The target was COMM domain-containing protein 3 from Dictyostelium discoideum.

Target sequence: MNLSEDVLKGIETLSDEKLINDSVFKHIIDTCFLVILKKKTESDLFDNKAVSSVDTIALKQTFSAFIVFILESMKINYDQSSISDLLEEHKLSSSRIDFISNYFKEYRVAIRKHLSVTNFHFPHIIDVNWRLDLFMKSNAVEKLNTPVYLINLTTEQEENVKGKVQFAATLDQLQDLVFKLRDAQKQIERSSIKS

Starting nanobody, numbered sequentially like the target: EVQLVESGGGVVQPGRSLRLSCAASGFTFSNYFMHWVRQAPGKGLEWIGNITLDGSTDYNPSLKSLVTISRDDSTNTLYLQMNSLRAEDTAIYYCARGVLADDSGTLSPDEYWGKGTLVTVSS

Predicted structure:
Amino acid sequence: MNLSEDVLKGIETLSDEKLINDSVFKHIIDTCFLVILKKKTESDLFDNKAVSSVDTIALKQTFSAFIVFILESMKINYDQSSISDLLEEHKLSSSRIDFISNYFKEYRVAIRKHLSVTNFHFPHIIDVNWRLDLFMKSNAVEKLNTPVYLINLTTEQEENVKGKVQFAATLDQLQDLVFKLRDAQKQIERSSIKS
Amino acid sequence: EVQLVESGGGVVQPGRSLRLSCAASGFTFSNYFMHWVRQAPGKGLEWIGNITLDGSTDYNPSLKSLVTISRDDSTNTLYLQMNSLRAEDTAIYYCARGVLADDSGTLSPDEYWGKGTLVTVSS
């Protein structure tokens, strides 16, 4: 399982019993699973008196991290022992691990069904426009002496919904982007993904 | 040994309310989701709802306005409050630690169900 540093830090925050007491912990876990199942919304995270003692930003970061953990665990079909081992590695107590494991047992089938009928469709890039600009004007940034590419991607989602993605990049940033996209393409090919 | 014992059933008039109880023993009650399921005469099992470890509830949409599930972890007791009872609510009511559903939504018992309590709604 490949989890980002930020996600792992968020999971380890659930082990901090001084910051996240048991009442807050139970509410976070319950809400994470129910939001995935569309039975609750993110605002329900804040509808509990117990969470008022926790910084809102920290609460949201931990909540988001645990949602990513659930989704990645479902994606790779992590079994209960693997989930428990990972959580133990990140310093969660046995009682908290058991609490989380019971939610996985109860909701694993429902989440898998929900994810299989909820197709996520990335917008398709259908056109690319760019221009080289020797001056980039910005309220936050003074004049640039370095050439900047202004890139406009025209996208299309299912049912002909069109959108635009606009950004500026230096040549070095474009080369890095191209390298990362090629690496991602190789990883997709290695997974033997066929639609 | 896991035991689930339902109580509170009986004969009630239409429009009345009834509260069912389920006494749990032989396991750490607070660590498990709990469910209510019913079976009307000659019909299959119908899921009523559940309650999570944190006390969140989810209900069968057709019953949502008529039922409330609660739990008391200090007494190992699960409750079902039913309001505005109708003749069609006549059924055997079961509490369960787990519920199995196939892809068609057909329910089957898990290992840990009670023996049920009969509710008869009759004028």
């Amino acid at each position: 399982m490949n989890l980002s540093e930020d996600v792992l830090k968020g999971i380890e925050t659930l082990s901090d019993e001084k910051l996240i007491n048991d009442s807050v912990f139970k509410h976070i876990i319950d809400t994470c699973f129910l939001v995935i199942l569309k039975k609750k919304t993110e605002s329900d995270l804040f509808d509990n008196k117990a969470v008022s003692s926790v910084d809102t930003i920290a609460l949201k970061q931990t909540f988001s991290a645990f949602i990513v953990f659930i989704l990645e665990s479902m994606k790779i079909n992590y079994d209960q022992s693997s989930i428990s081992d990972l959580l133990e590695e990140h310093k969660l107590s046995s009682s908290r691990i058991d609490f989380i494991s019971n939610y996985f047992k109860e909701y694993r089938v429902a989440i898998r069904k929900h994810l299989s009928v909820t197709n996520f469709h990335f917008p398709h890039i259908i056109d690319v426009n760019w221009r080289l600009d020797l001056f980039m004007k910005s309220n936050a940034v003074e004049k640039l002496n370095t050439p900047v590419y202004l890139i406009n991607l025209t996208t299309e989602q299912e049912e002909n919904v069109k959108g635009k993605v606009q950004f500026a990049a230096t040549l070095d940033q474009l080369q890095d982007l191209v390298f990362k996209l090629r690496d991602a393409q190789k990883q997709i090919e290695r997974s033997s993904i066929k639609s | 040994e896991v035991q689930l014992v339902e109580s509170g059933g009986g004969v009630v008039q239409p429009g009345r309310s009834l509260r069912l109880s389920c006494a749990a023993s032989g396991f750490t009650f607070s660590n498990y989701f709990m469910h209510w399921v019913r079976q009307a005469p000659g019909k299959g099992l119908e899921w009523i709802g559940n309650i999570t470890l944190d006390g969140s509830t989810d209900y069968n949409p057709s019953l949502k306005s008529l039922v409330t599930i609660s739990r008391d972890d200090s007494t190992n007791t699960l409750y079902l409050q039913m309001n505005s009872l109708r003749a069609e609510d006549t059924a055997i009511y079961y509490c369960a630690r787990g519920v199995l559903a196939d892809d068609s939504g057909t329910l089957s018992p898990d290992e840990y169900w009670g023996k049920g309590t009969l509710v008869t709604v009759s004028s």

All structures and binding effects were computed rather than measured.

The first step logged Thr52His in the binder's CDR2, and predicted affinity worsened. Threonine had hydrogen-bonded to target Asp30 and rested against target Tyr103. With histidine, the binder could not be placed reliably, so crowding by the larger ring was only a possible explanation. The starting design remained the parent, the best design so far.

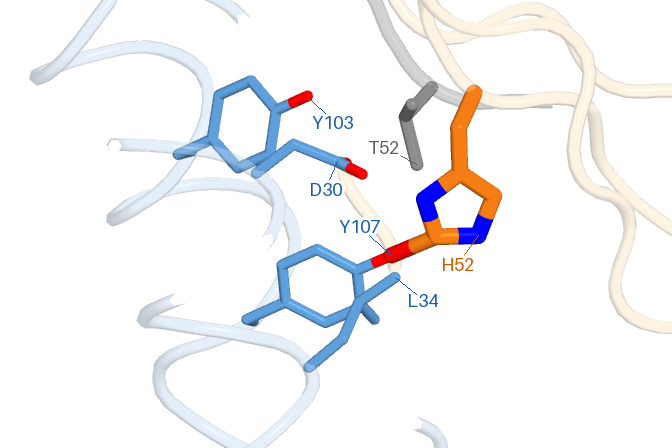
Thr52His beside target Asp30, Leu34, Tyr103 and Tyr107, with the old side chain gray, the new one orange and target residues blue. Here and below, any dashes link polar atoms that lie close in one sampled model; the text goes by what most predictions agree on, which may be fewer bonds.

In modelled binding, the His35Arg variant in CDR1 was impaired, and it was set aside. Histidine had formed a hydrogen bond with target Glu106. Arginine could in principle have paired with that carboxylate, but no dependable bound structure emerged. Its longer side chain may have fitted poorly here.

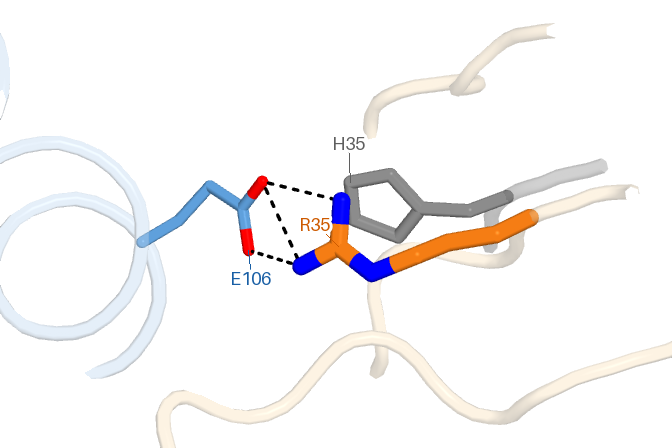
His35Arg beside target Glu106.

Predicted binding by the CDR3 double variant Val99Ala and Ala101Thr slightly surpassed that of the parent. Neither original residue had made a steady contact, whereas Ala99 lay against target Lys105 and Thr101 grazed target Val109. Binder Asp54 meanwhile lost its contacts with target His27. The small gain could not be assigned to either mutation, and both were carried forward.

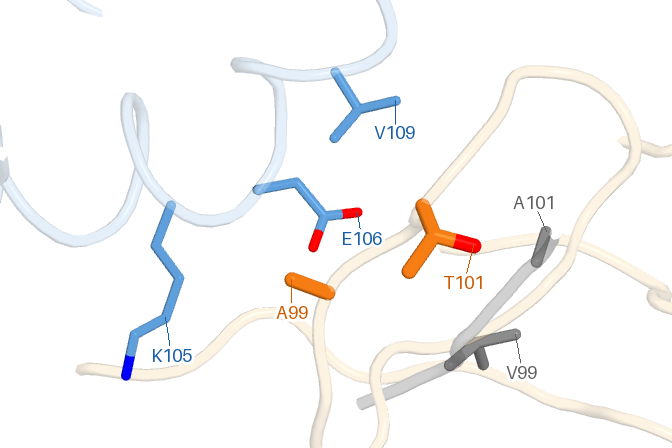
Val99Ala and Ala101Thr near target Lys105, Glu106 and Val109, with the old binder laid onto the new pose.

The next step tried Asp54Ala in CDR2, and computed binding rose sharply. Aspartate had held a negative charge close to target Asp30. Alanine removed that charge while keeping contact with target Lys26 and Asp30 and a backbone hydrogen bond to target Tyr103, so relief of repulsion was the likely cause.

In CDR3, Leu100 gained a backbone-to-backbone hydrogen bond with target Glu106 and contact with target Tyr107. Binder Asp102 met target Lys113, which lost its salt bridge to binder Asp103. This variant became the parent.

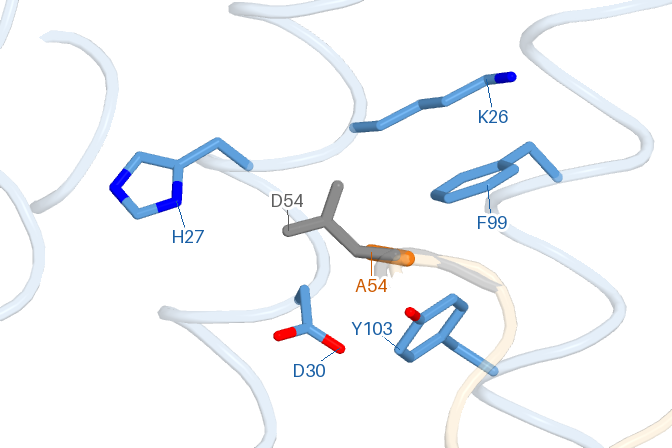
Asp54Ala among target Lys26, His27, Asp30, Phe99 and Tyr103.

With Ser56Tyr in CDR2, predicted affinity worsened greatly, and serine was retained. Its small hydroxyl had hydrogen-bonded to target Asp30 and Lys40. Tyrosine kept the bond to Lys40 and reached target Leu34, but lost the bond to Asp30, while binder His35 lost its bond to target Glu106. The added surface apparently did not repay the disturbed polar contacts.

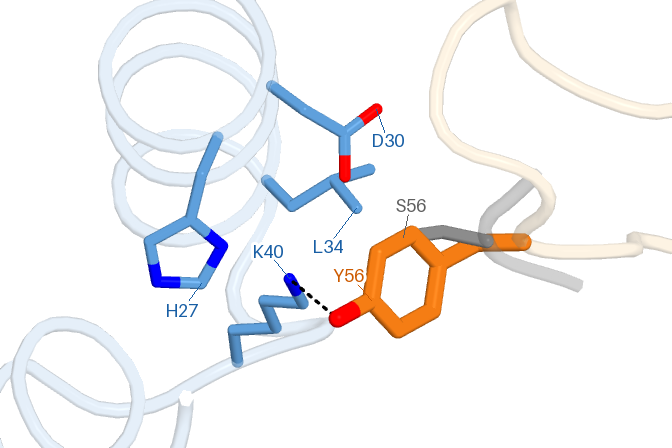
Ser56Tyr near target His27, Asp30, Leu34 and Lys40.

In modelled binding, the Met34Ile variant in CDR1 was greatly improved, and it became the parent. Neither side chain made steady contact with the target, and the only change elsewhere was lost packing between binder Thr52 and target Tyr103. The contacts therefore did not explain the gain. Branched isoleucine might have better supported its binder neighbours Phe33 and His35, but that remained conjecture.

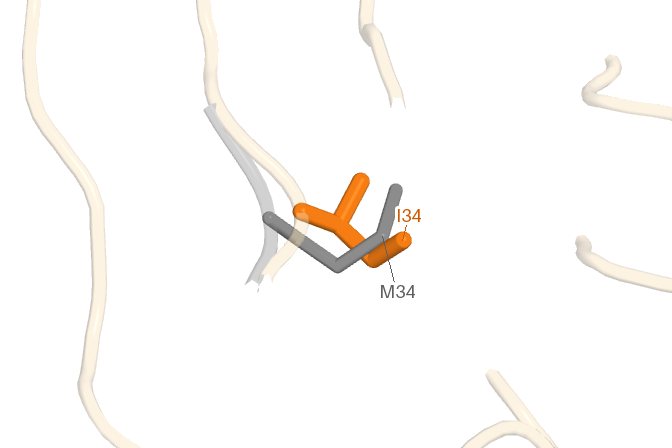
Met34Ile, with no target residue close enough to be drawn.

Predicted binding by the Ala99Val variant, a reversion in CDR3, resembled that of the parent. Alanine by now lay against target Glu106, and valine touched both that residue and target Lys105. The loop gained contacts with target His114 and Asn160, but binder Leu100 lost its backbone bond to Glu106. These changes may have offset one another, and alanine stayed.

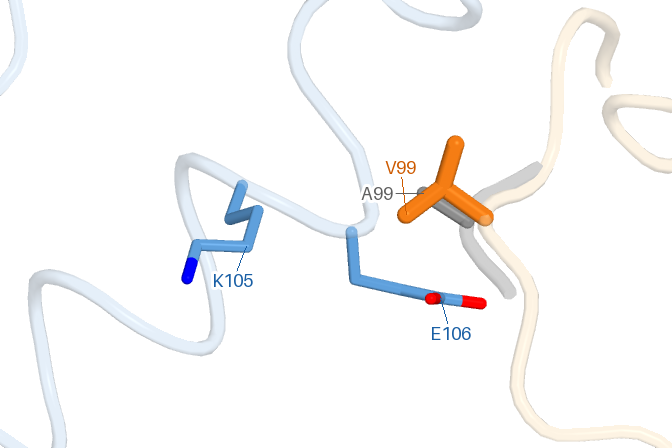
Ala99Val near target Lys105 and Glu106, with the old binder laid onto the new pose.

When Ala54Tyr was tried in CDR2, computed binding held steady. Tyrosine preserved alanine's contacts, leaned against target His27 and hydrogen-bonded to target Asn48. The position evidently had room for a ring, yet the extra contacts brought no clear benefit, and the parent was kept.

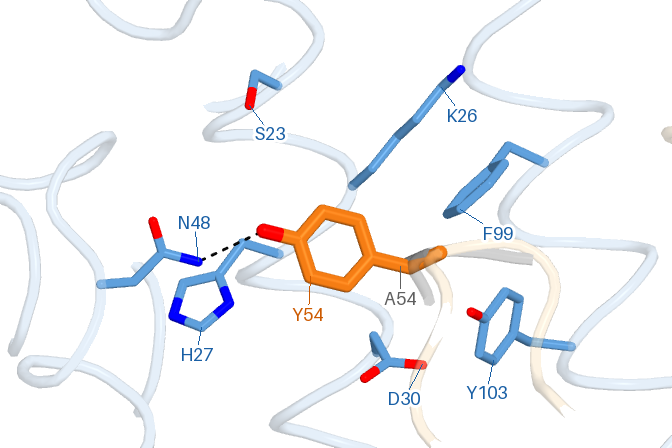
Ala54Tyr among target Lys26, His27, Asp30, Asn48 and Tyr103.

The following step logged Ala54Trp in CDR2 with Leu100Trp in CDR3, and predicted affinity worsened. Trp54 kept alanine's contacts and added target Ser23 and His27. Trp100 only brushed target Glu106, losing leucine's backbone bond to it and the contact with target Tyr107. That loss made position 100 the likelier cause, although neither mutation was tested alone. Both were dropped.

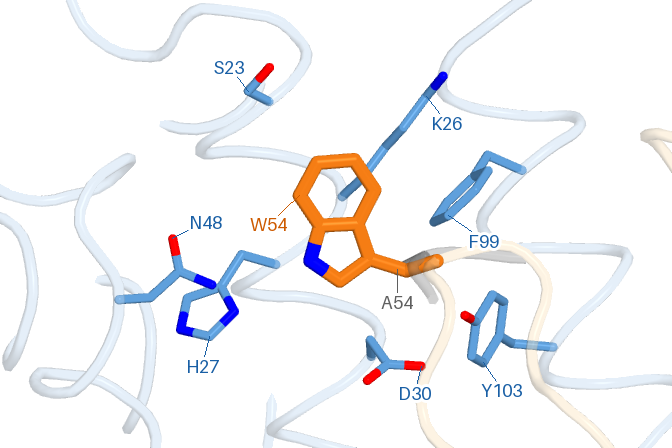
Ala54Trp among target Ser23, Lys26, His27, Asp30 and Tyr103.

In modelled binding, the variant combining His35Arg in CDR1 and Asn50Arg in CDR2 was severely impaired. Both arginines formed salt bridges with target Glu106, where histidine had made a hydrogen bond and asparagine only a faint contact. However, binder Ala99 and Leu100 lost their hold on Glu106, and Leu100 also left target Tyr107. The long cationic side chains may have displaced CDR3 or repelled each other, and neither was kept.

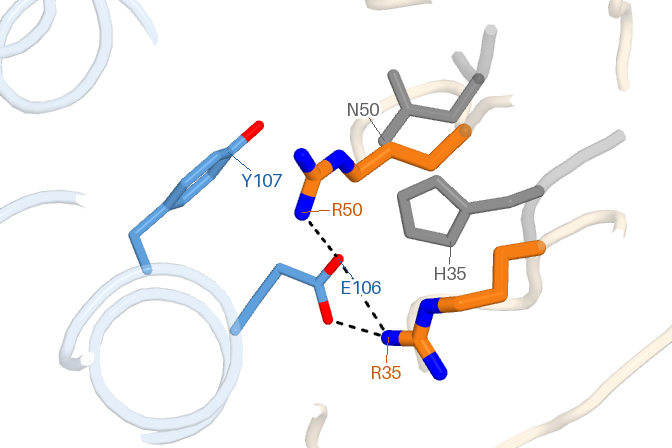
His35Arg and Asn50Arg beside target Glu106 and Tyr107.

Predicted binding by the Phe33His variant in CDR1 trailed far behind that of the parent. Phenylalanine had nestled against target Tyr103, Glu106 and Tyr107, and histidine no longer reached Tyr107. A smaller, more polar ring probably suited this aromatic patch poorly, despite new contacts elsewhere. Phenylalanine stayed.

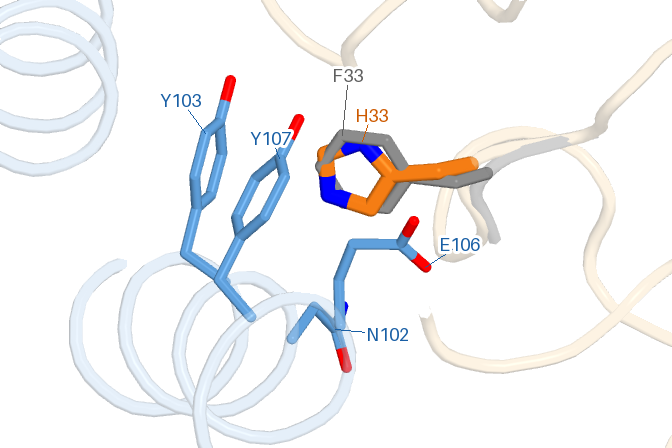
Phe33His among target Asn102, Tyr103, Glu106 and Tyr107.

The next step tried Leu53Pro in CDR2, and computed binding dropped. Like leucine, proline contacted target Phe99 and Tyr103. Elsewhere some contacts formed, but binder Asp58 lost its packing against target Lys39, and binder Leu100 lost its contacts with target Glu106 and Tyr107. Proline's constrained backbone may have shifted how the binder sat, and leucine was retained.

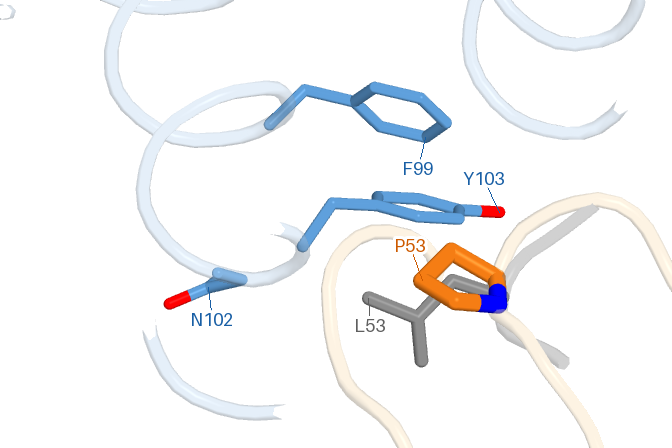
Leu53Pro beside target Phe99, Asn102 and Tyr103.

With Tyr32Phe in CDR1, predicted affinity was maintained. Tyrosine had made no steady target contact, and phenylalanine only skimmed target Lys105. The hydroxyl thus seemed to contribute little, and the parent stood.

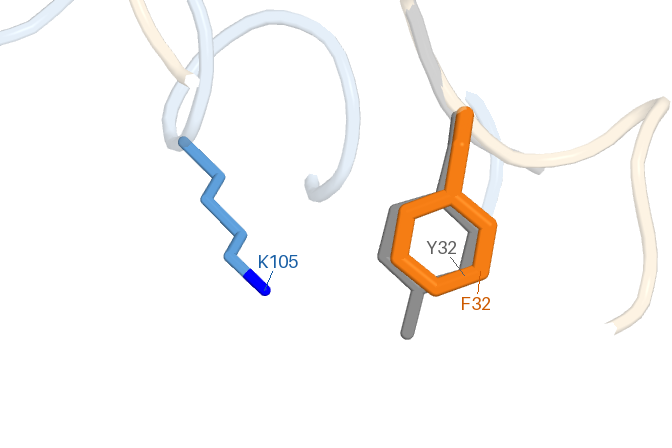
Tyr32Phe near target Lys105.

In modelled binding, the Ala54Gly variant in CDR2 was essentially unchanged, so alanine stayed. Glycine gave up the contacts with target Lys26 and Asp30 but kept the backbone bond to target Tyr103. The similar results for glycine, alanine and tyrosine supported the inference that losing aspartate's charge had mattered more than side-chain size.

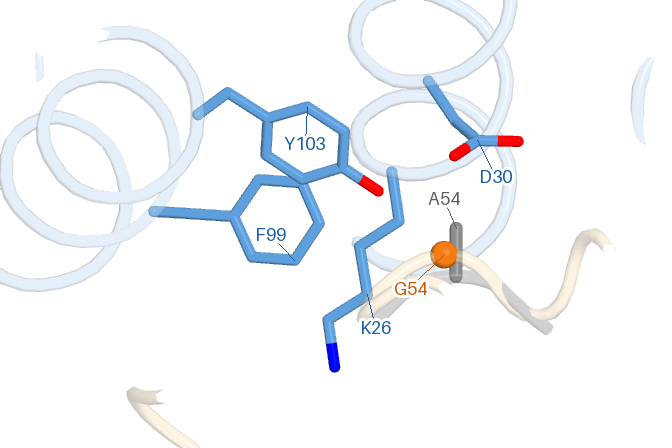
Ala54Gly near target Lys26, Asp30, Phe99 and Tyr103.

Predicted binding by the Phe33Arg variant in CDR1 fell far short of the parent's, and it was discarded. Arginine made a salt bridge with target Glu106 and hydrogen bonds to its backbone and to target Tyr107, but lost phenylalanine's contact with target Tyr103. Binder Asn31 and His35 also lost their hydrogen bonds to target Asn102 and Glu106, respectively. As with histidine, polar chemistry seemed a poor substitute for the hydrophobic ring.

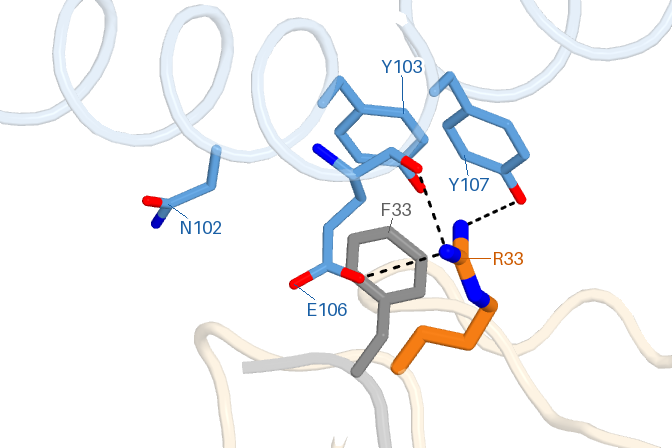
Phe33Arg among target Asn102, Tyr103, Glu106 and Tyr107.

When the CDR3 reversion Thr101Ala was tried, computed binding held steady. Threonine had rested against target Val109, whereas alanine made only glancing contacts with target Val109, Ala110 and Lys113. Binder Asp103 gained a hydrogen bond to target His114. Threonine appeared to add little by itself, but remained in the parent.

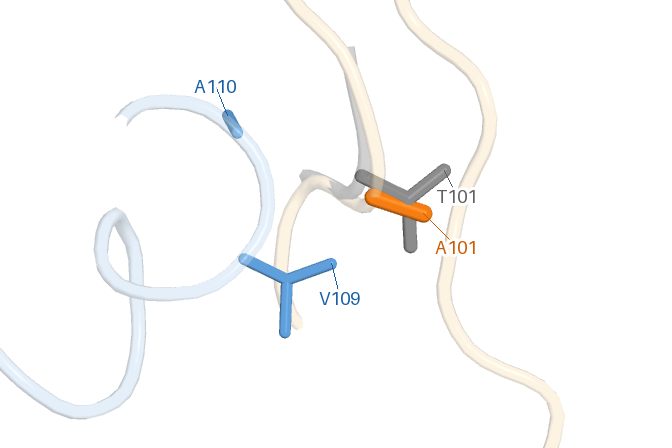
Thr101Ala beside target Val109 and Ala110.

A further step logged Gly98Lys in CDR3, and predicted affinity was maintained. Both residues only grazed target Glu106, so the added positive charge found no salt bridge, and binder Thr101 lost its contact with target Val109. The mutation was not carried forward.

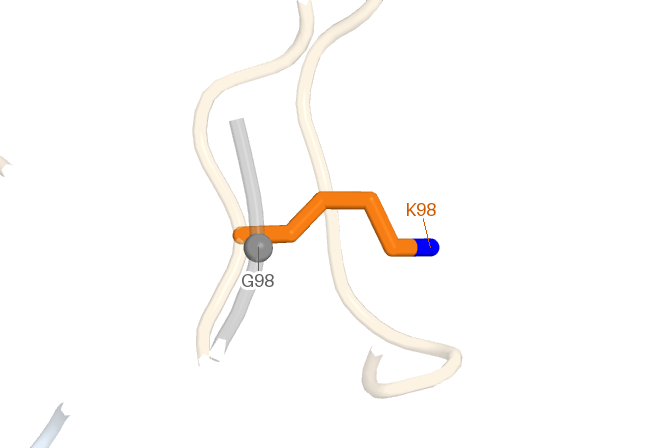
Gly98Lys, with no target residue close enough to be drawn.

The best design overall carried Met34Ile, Asp54Ala, Val99Ala and Ala101Thr. It was predicted to bind far better than the starting nanobody, and its interface was modelled with confidence.

Final sequence: EVQLVESGGGVVQPGRSLRLSCAASGFTFSNYFIHWVRQAPGKGLEWIGNITLAGSTDYNPSLKSLVTISRDDSTNTLYLQMNSLRAEDTAIYYCARGALTDDSGTLSPDEYWGKGTLVTVSS

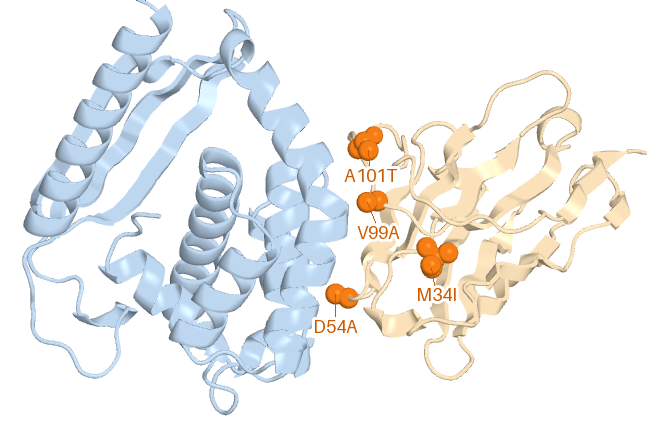
The whole final complex, with the target pale blue, the binder pale orange and the side chains that differ from the start as orange spheres.

Taken together, the predictions favored hydrophobic binder side chains against the target's helical aromatic patch: Phe33 against target Tyr103 and Tyr107, Leu53 against target Phe99 and Tyr103, and Leu100 against target Tyr107, with its backbone bonded to target Glu106. Around these they favored compact hydrogen-bonding residues, with His35 facing target Glu106 and Thr52 and Ser56 facing target Asp30. Binder Asp58 supplied a salt bridge to target Lys39, although it was never varied. Position 54 did best when uncharged, and isoleucine was preferred to methionine at position 34 despite making no steady contact. Binder positions 32, 98, 99 and 101 tolerated the alternatives tried.

The predictions disfavored a negative charge at binder position 54, bulky rings at 52 or 56, proline at 53, polar replacements for Phe33, and possibly tryptophan at 100. They also disfavored arginines around target Glu106, where new salt bridges came with the loss of existing contacts and with weaker predicted binding.